# Tuning a helical minibinder against a Paraburkholderia DUF7884 protein

The starting design was an 85-residue minibinder modelled against a DUF7884 domain-containing protein from Paraburkholderia. It sat across a largely helical surface, making most of its contacts through its second and fourth helices. All structures and binding outcomes here came from computational prediction, not from experiment.

Target sequence: MLDKVLGAKLHVWMERVRNKLNLPVRLTLWNGTRHDLGSFDPPLVSLRINDIGAIGAFLDPSLDTLGEAYVRKSIDIDGKLADIIDVAYKLAEPSAQPTCTADPFHDA

Starting design: SDIDEARDLLEWIRNNSKTDEEKRIYELLKMFADEAIEDYKKAPTDPKVARMFFKVLRALRHVRANLGKKSAAALFRDIKRIIRA

Co-folded model of the target and the binder:
């Protein structure tokens, strides 16, 4: 049940990132499936999610949550320095989040 | 030289990283520094290349000063901030 919910949220997130940000990233999930987050051929950055628990770092990203995932080896990243840093900051931007932030009744 | 300093800092960090998380920070720094040093050696007058090298050097100095004093996750955040700046 949680895996299905997280998987669905991840797919929404990937679609938003692909359409909105067009990142030079190939994302490899723990099950070996590969997903391009942009139309780059070849991608510049390889990002691996090693366990489903790391998905939260992408759905509510901050510099702290991404750092925790990296140092625990829950994610791996490879690429050129400038590209890695650029991707990290773009992923931490609110525009990468799949949740709607323009809800007119959110005050509740 | 500044390249020699960067290499000395990497070696110090390698030798003084005790936890698996600190060793992961070393791996990140080595990946960044190896690239930045190579690029700086090839094109030392390119301002974009030089700027990146000195940002990496600053990150190395920061980690040497704070290893064991800050968590590895906090050091990762600091590295990203220094490189971005």
């Amino acid at each position: 049940m949680l895996d299905k919910v997280l998987g669905a949220k991840l797919h929404v997130w990937m679609e938003r990132v692909r359409n909105k940000l067009n990142l030079p990233v190939r994302l490899t999930l723990w099950n070996g499936t590969r997903h391009d987050l942009g139309s780059f051929d070849p991608p510049l950055v390889s990002l691996r999610i090693n366990d489903i628990g790391a998905i939260g770092a992408f759905l509510d990203p901050s510099l702290d949550t991404l750092g925790e995932a990296y140092v625990r080896k829950s994610i791996d990243i490879d690429g050129k320095l400038a590209d890695i840093i650029d991707v990290a900051y773009k992923l931490a931007e609110p525009s990468a989040q799949p949740t709607c932030t323009a809800d007119p009744f959110h005050d509740a | 030289s500044d390249i020699d300093e960067a290499r000395d800092l990497l070696e110090w960090i390698r030798n003084n990283s005790k936890t698996d998380e600190e060793k992961r920070i070393y791996e990140l720094l080595k990946m960044f520094a190896d690239e930045a040093i190579e690029d700086y050696k090839k094109a030392p007058t390119d301002p974009k290349v030089a700027r990146m090298f000195f940002k990496v050097l600053r990150a190395l100095r920061h980690v040497r000063a704070n290893l064991g004093k800050k968590s590895a996750a906090a050091l990762f955040r600091d590295i990203k901030r220094i490189i971005r700046a």

On the binder's helix 2, R24 and L28 lay against target Y70, while F32 met the hydrophobic target residues L81, I84 and I85. On helix 4, F76 rested on target G67 and Y70, and K80 and R84 reached target I85 and Y89. Each variant was built on the working design, the top-ranked sequence at that point, and compared with it. Residues belong to the binder unless marked as the target's.

## 1. E21→A + T45→S + A72→P + R84→K

E21 and A72 both touched target V71, loop residue T45 had no lasting contact, and R84 lay on target I85 and Y89. The variant was predicted to bind more tightly and became the working design, keeping all four changes.

A21 stayed against target V71, P72 only grazed it, and K84 formed a backbone hydrogen bond with target Y89. Elsewhere, F76 gained target L66 and A73 gained target G67, while F32 lost target I84 and I85. Helix 4 may have seated better, though no single change could be credited.

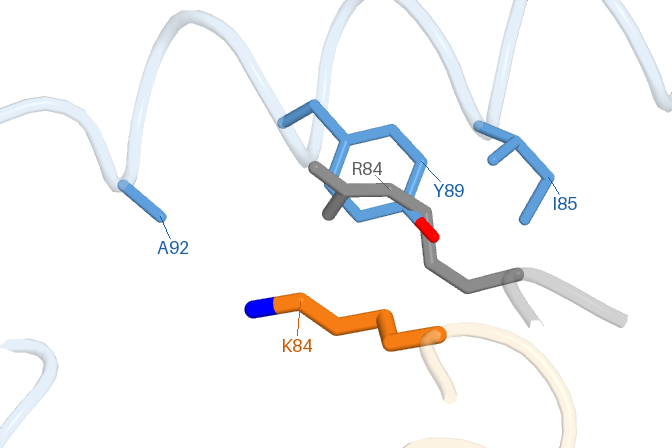
R84→K near target I85, Y89 and A92, with the old side chain gray, the new one orange and target residues blue. Each close-up shows one of several predicted models, with close polar atoms joined by dashes; only those that persist from model to model count as bonds in the text.

## 2. F32→I + A85→V

F32 rested on target L81, and the terminal A85 skimmed target Y89. The predicted effect was strongly negative, and the complex could not be modelled reliably. Isoleucine is hydrophobic but shorter and branched near the backbone, so it may have filled the ring's space poorly.

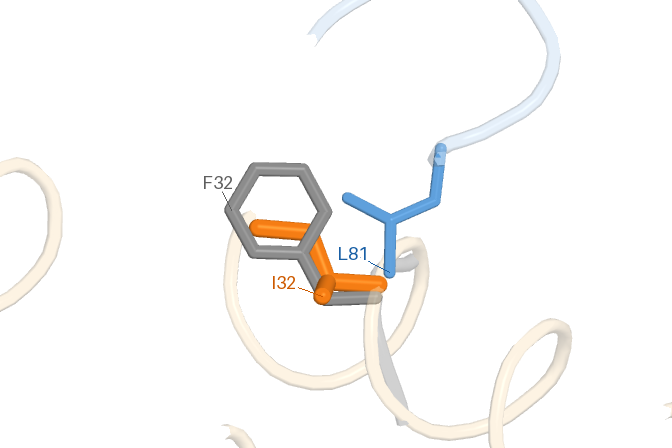
F32→I beside target L81, overlaid on the earlier pose.

## 3. F32→H + K55→L + F76→H + K84→L

F32 contacted target L81, and F76 covered target L66, G67 and Y70. K55, on helix 3, brushed target Y89, K84's hydrogen-bond partner. This variant was predicted to bind far more weakly, with no dependable placement. Histidine keeps a ring but is smaller and more polar, probably a poor match for these nonpolar patches.

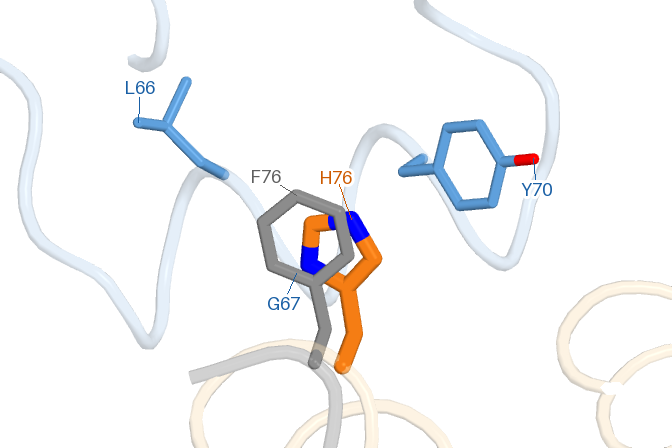
F76→H with target L66, G67 and Y70.

## 4. R24→N + L28→R + K84→L + A85→L

R24 hydrogen-bonded to the backbone of target Y70 and I75, formed a salt bridge with target D76, and lay along target Y70, V71 and K73. L28 also touched target Y70, while K84 and A85 sat by target Y89.

Predicted binding fell sharply, leaving the arrangement uncertain. Asparagine lacks arginine's reach and charge, and R28 may have forced a charge into a hydrophobic contact.

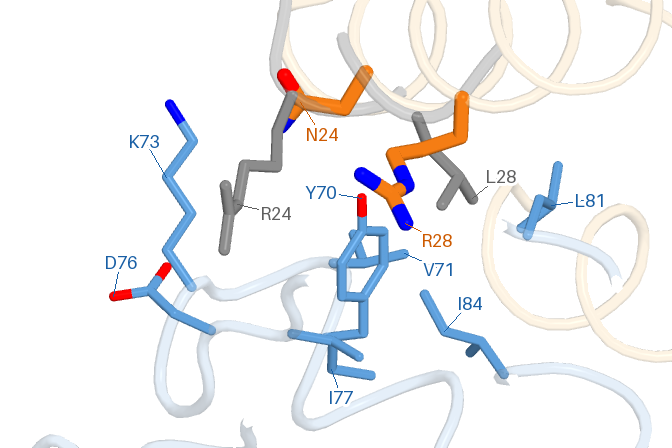
R24→N and L28→R among target Y70, V71, K73, D76, I77, L81 and I84.

## 5. R24→N + E35→N + A73→E + K84→N

Besides R24's network and K84's bond to target Y89, these changes involved E35, which lay against target K80 and L81 and hydrogen-bonded to the latter's backbone. A73 sat close to target G67 and E68.

The effect on predicted binding was severely negative, and no trustworthy complex emerged. Shorter side chains may have missed their polar partners, and E73 could have repelled target E68.

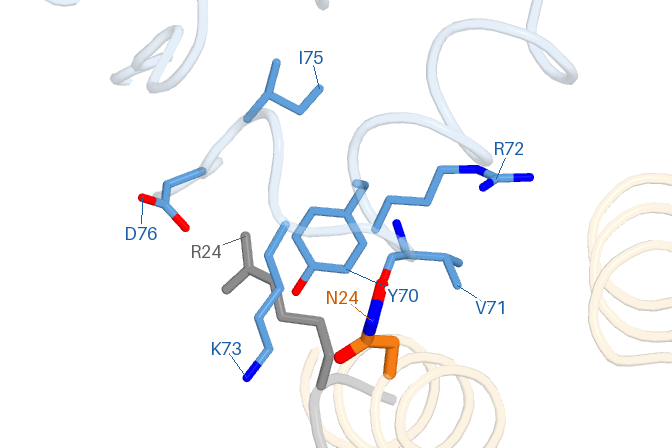
R24→N with target Y70, V71, R72, K73, I75 and D76.

## 6. L28→E + F76→L + K80→Q + A85→K

L28 and F76 shared target Y70, K80 by now formed a salt bridge with target D64, and A85 skimmed target Y89. Much weaker binding was predicted, without a clear docking position. A carboxylate at 28 and a smaller side chain at 76 plausibly disrupted the packing around the tyrosine.

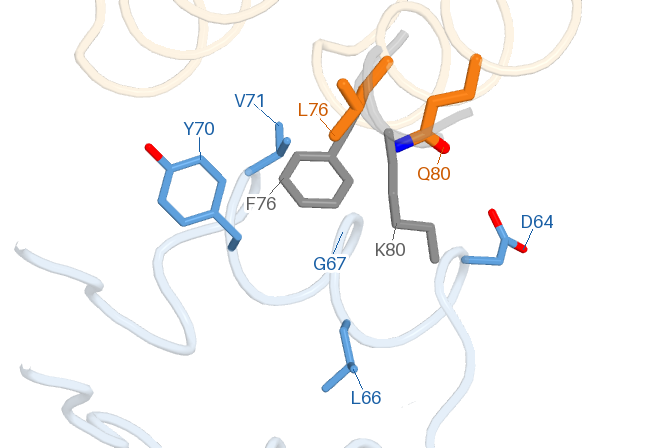
F76→L and K80→Q near target D64, L66, G67, Y70 and V71.

## 7. R24→I + L28→M

Both original residues met target Y70, and R24 also held target I75 and D76. The pair was predicted to bind far more weakly and could not be placed with confidence. Methionine is a mild substitute for leucine, so suspicion fell on isoleucine, whose side chain forms neither hydrogen bonds nor salt bridges.

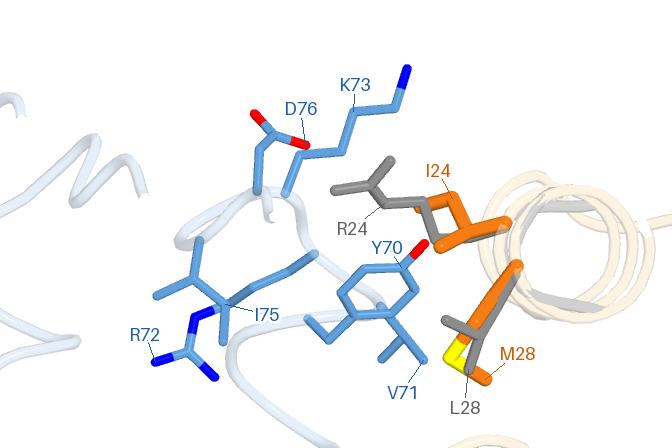
R24→I and L28→M by target Y70, V71, R72, K73, I75 and D76, overlaid on the earlier pose.

## 8. L28→F + F32→K + V56→P + P72→Q

L28 leaned on target Y70 and F32 on target L81, while V56 and P72 lightly touched target L81 and V71, respectively. The predicted effect was heavily negative, with the binding geometry unresolved. Lysine probably suited the nonpolar patch badly, and proline, lacking a backbone NH, may have distorted helix 3.

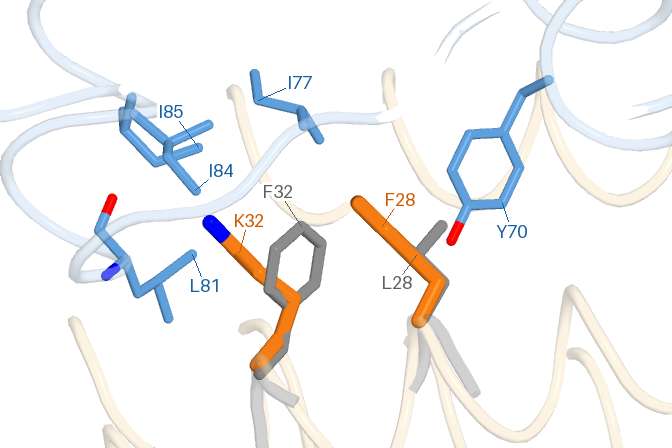
L28→F and F32→K with target Y70, I77, L81, I84 and I85, overlaid on the earlier pose.

## 9. F32→Q + F76→R

These phenylalanines covered separate patches, F32 at target L81 and F76 at target L66, G67 and Y70. Replacing them gave much weaker predicted binding and no reliable model. Polar groups are costly to remove from water, and these surfaces likely offered little in return.

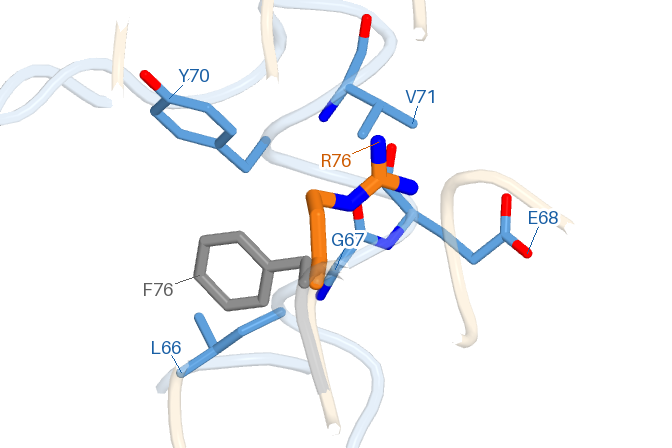
F76→R near target L66, G67, E68, Y70 and V71, overlaid on the earlier pose.

## 10. R24→K + F32→L + E35→D + A36→L

R24 bridged to target D76, while F32, E35 and, marginally, A36 surrounded target L81. Although most of these changes were conservative, the variant was predicted to bind far more weakly, in no well-defined position. Shape may have mattered as much as chemical class: lysine lacks arginine's broad hydrogen-bonding group, and aspartate reaches less far than glutamate.

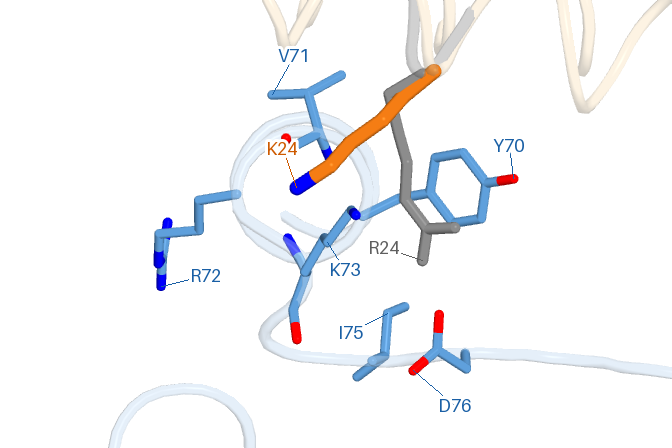
R24→K with target Y70, V71, R72, K73, I75 and D76, overlaid on the earlier pose.

## 11. F76→S + K80→R

F76 lay over target L66, G67 and Y70, one turn from K80's salt bridge to target D64. The predicted effect was strongly negative, and the docking was unreliable. Arginine preserved the charge, making the gap left by serine the likelier cause.

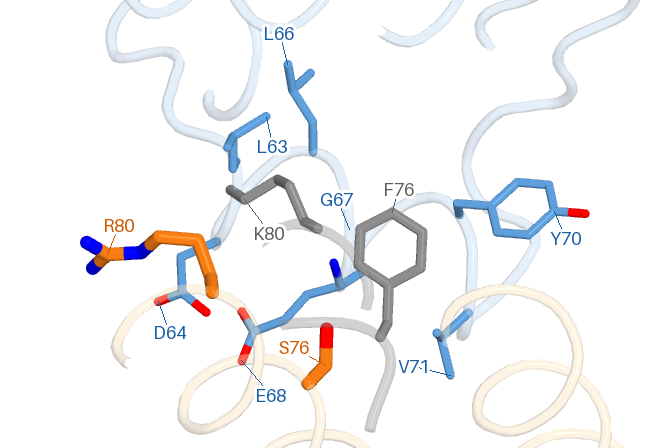
F76→S and K80→R among target L63, D64, L66, G67, E68, Y70 and V71.

## 12. I25→A + M31→Y

I25 pressed against target V71, and M31 just reached target I77 and I84. Predicted binding weakened greatly, and no convincing complex formed. Alanine may have left the valine uncovered, or the rigid tyrosine may have crowded a space that flexible methionine fitted.

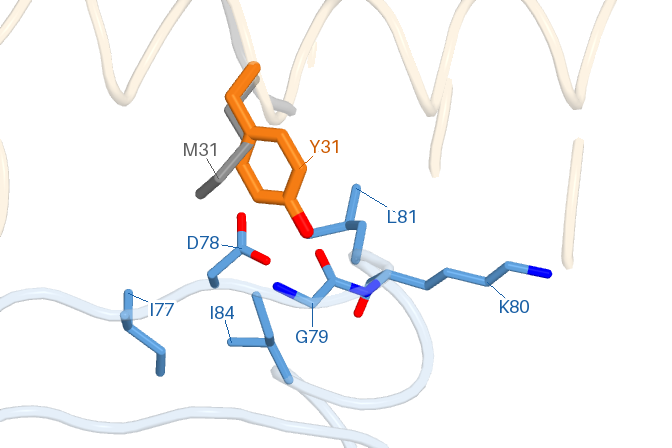
M31→Y near target I77, D78, G79, K80, L81 and I84, overlaid on the earlier pose.

## 13. R24→H + M31→L

R24 bonded to target Y70, I75 and D76, whereas M31 was at the fringe of target I77 and I84. This variant was predicted to bind much more weakly, with its placement in doubt. Histidine, short and mostly neutral, probably could not reproduce arginine's network.

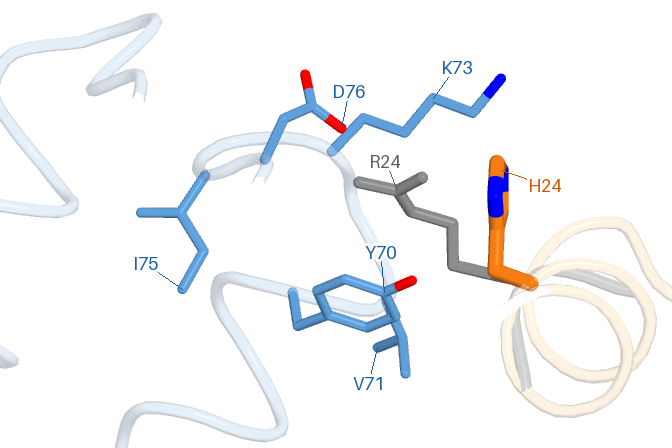
R24→H with target Y70, V71, K73, I75 and D76, overlaid on the earlier pose.

## 14. A73→L + R77→F

A73 sat against target G67 and E68, and R77 formed a salt bridge with target D64. The predicted effect was negative by a wide margin.

L73 touched only target G67, and F77 lay on target L63 and D64 without the charge pairing. A21 and I25 lost target V71, and F76 lost target L66, suggesting that the added bulk nudged the binder out of place.

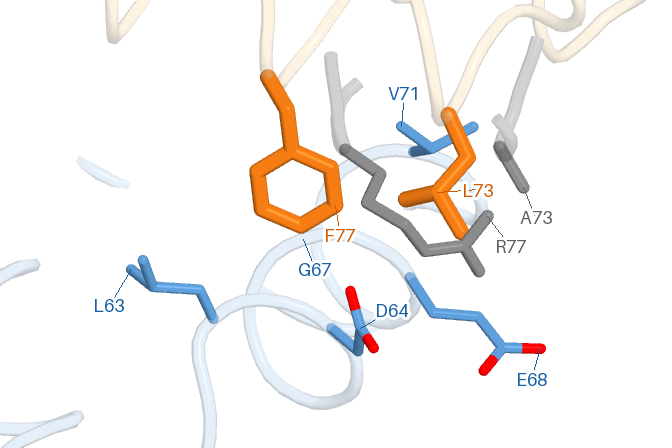
A73→L and R77→F beside target L63, D64, G67, E68 and V71.

## 15. A74→S + K84→R

A74 had no persistent target contact, and K84 had its backbone hydrogen bond with target Y89. The variant was predicted to bind more weakly.

The restored arginine touched target Y89 without that bond, and S74 stayed clear of the target. The lost bond may have contributed, as may serine's lower preference for helices.

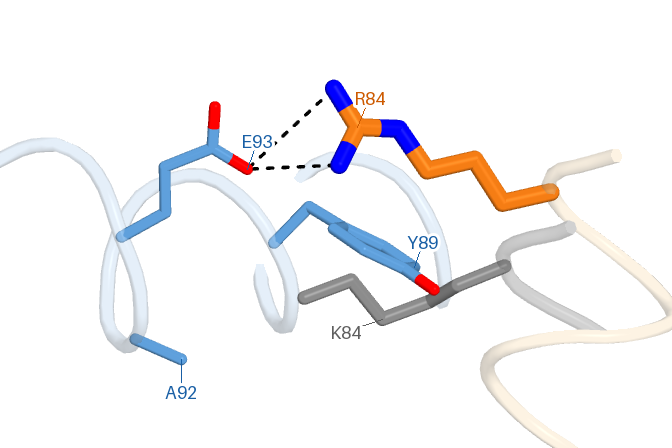
K84→R near target Y89, A92 and E93.

## 16. F32→M + F76→L

F32 rested on target L81, and F76 on target L66, G67 and Y70. Far weaker binding was predicted, with no settled arrangement. Both replacements were hydrophobic, suggesting that at least one site also needed a broad, flat ring.

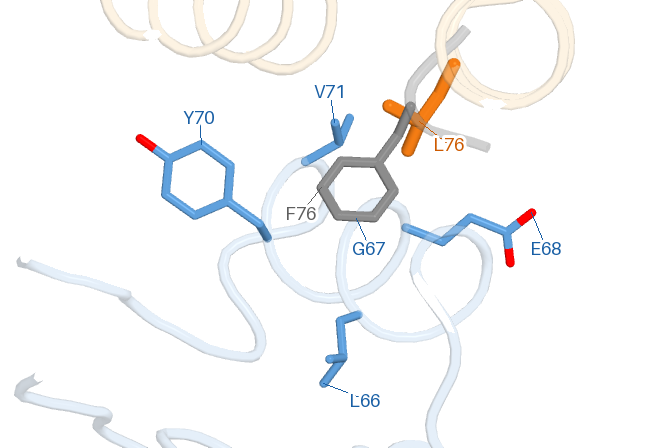
F76→L with target L66, G67, E68, Y70 and V71, overlaid or viewed in close-up.

## 17. D2→Y + K80→F

D2, on helix 1, made no regular target contact, and K80 paired with target D64. The variant was predicted to bind far more tightly, and both changes entered the working design.

F80 nestled among target L63, I84, I85 and A88. M31 gained target I84, and F32 regained target I84 and I85. K84's hydrogen bond disappeared, as did some packing by A73 and R77. Since Y2 remained off the interface, the likeliest explanation was that F80 filled a hydrophobic pocket worth more than lysine's salt bridge, although it was never tested alone.

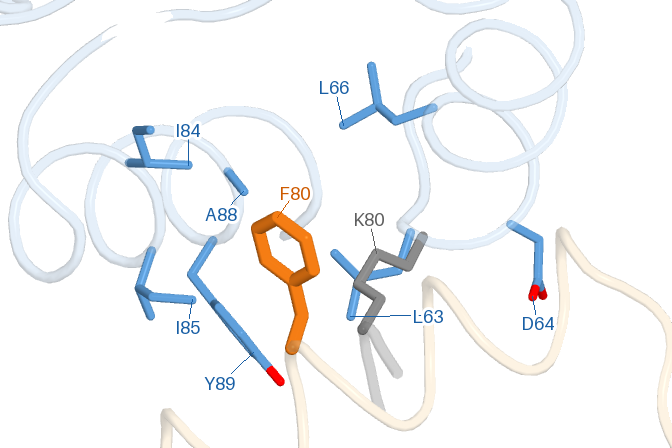
K80→F among target L63, D64, L66, I84, I85, A88 and Y89.

## 18. V56→A + P72→V

V56 grazed target L81, and P72 now sat firmly against target V71. The predicted effect was negative.

V72 kept its contact, but A56 no longer reached the target. A21 lost target V71 and M31 lost target I84, hinting at a small shift whose source the contacts did not reveal.

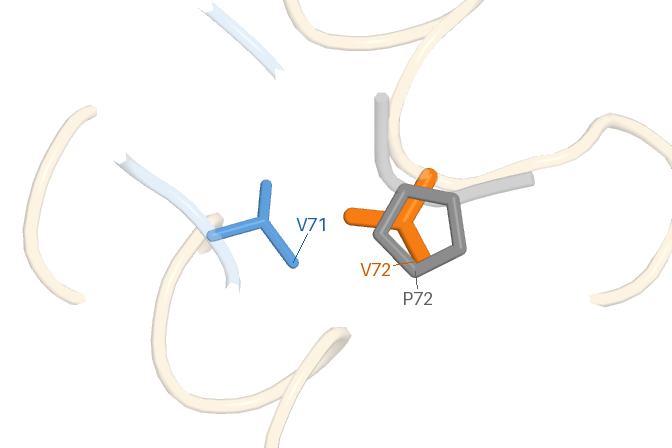
P72→V beside target V71.

## The final design and what the target favors

Variant 17 was the best overall, with a confidently modelled interface and much tighter predicted binding than the start. It carried D2→Y + E21→A + T45→S + A72→P + K80→F + R84→K.

Final design: SYIDEARDLLEWIRNNSKTDAEKRIYELLKMFADEAIEDYKKAPSDPKVARMFFKVLRALRHVRANLGKKSPAALFRDIFRIIKA

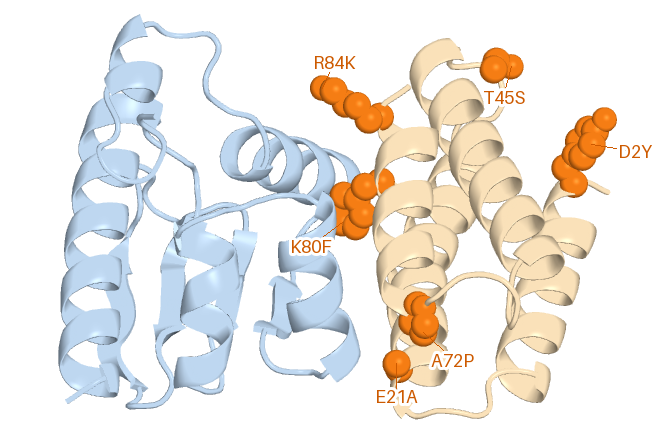
The whole final complex, with the target pale blue, the binder pale orange and side chains that differ from the start as orange spheres.

The predictions favored a hydrophobic center built on phenylalanines: F32 against target L81, I84 and I85, F76 over target L66, G67 and Y70, and F80 between target L63, I84, I85 and A88. Aliphatic I25, L28, M31 and I83 supported them, while compact A21, P72 and A73 fitted around target V71 and E68.

At the rim, they favored long charged side chains: R24 for target D76 and the nearby backbone, E35 for the backbone of target L81, R77 for target D64, and K84 lying along target I85 and Y89.

Because changes always came in groups, these preferences remain inferences. The predictions argued against replacing R24, even with lysine, exchanging the rings at 32 and 76 for aliphatic or polar groups, placing a charge at 28, or adding bulk at 73 while removing the charge at 77.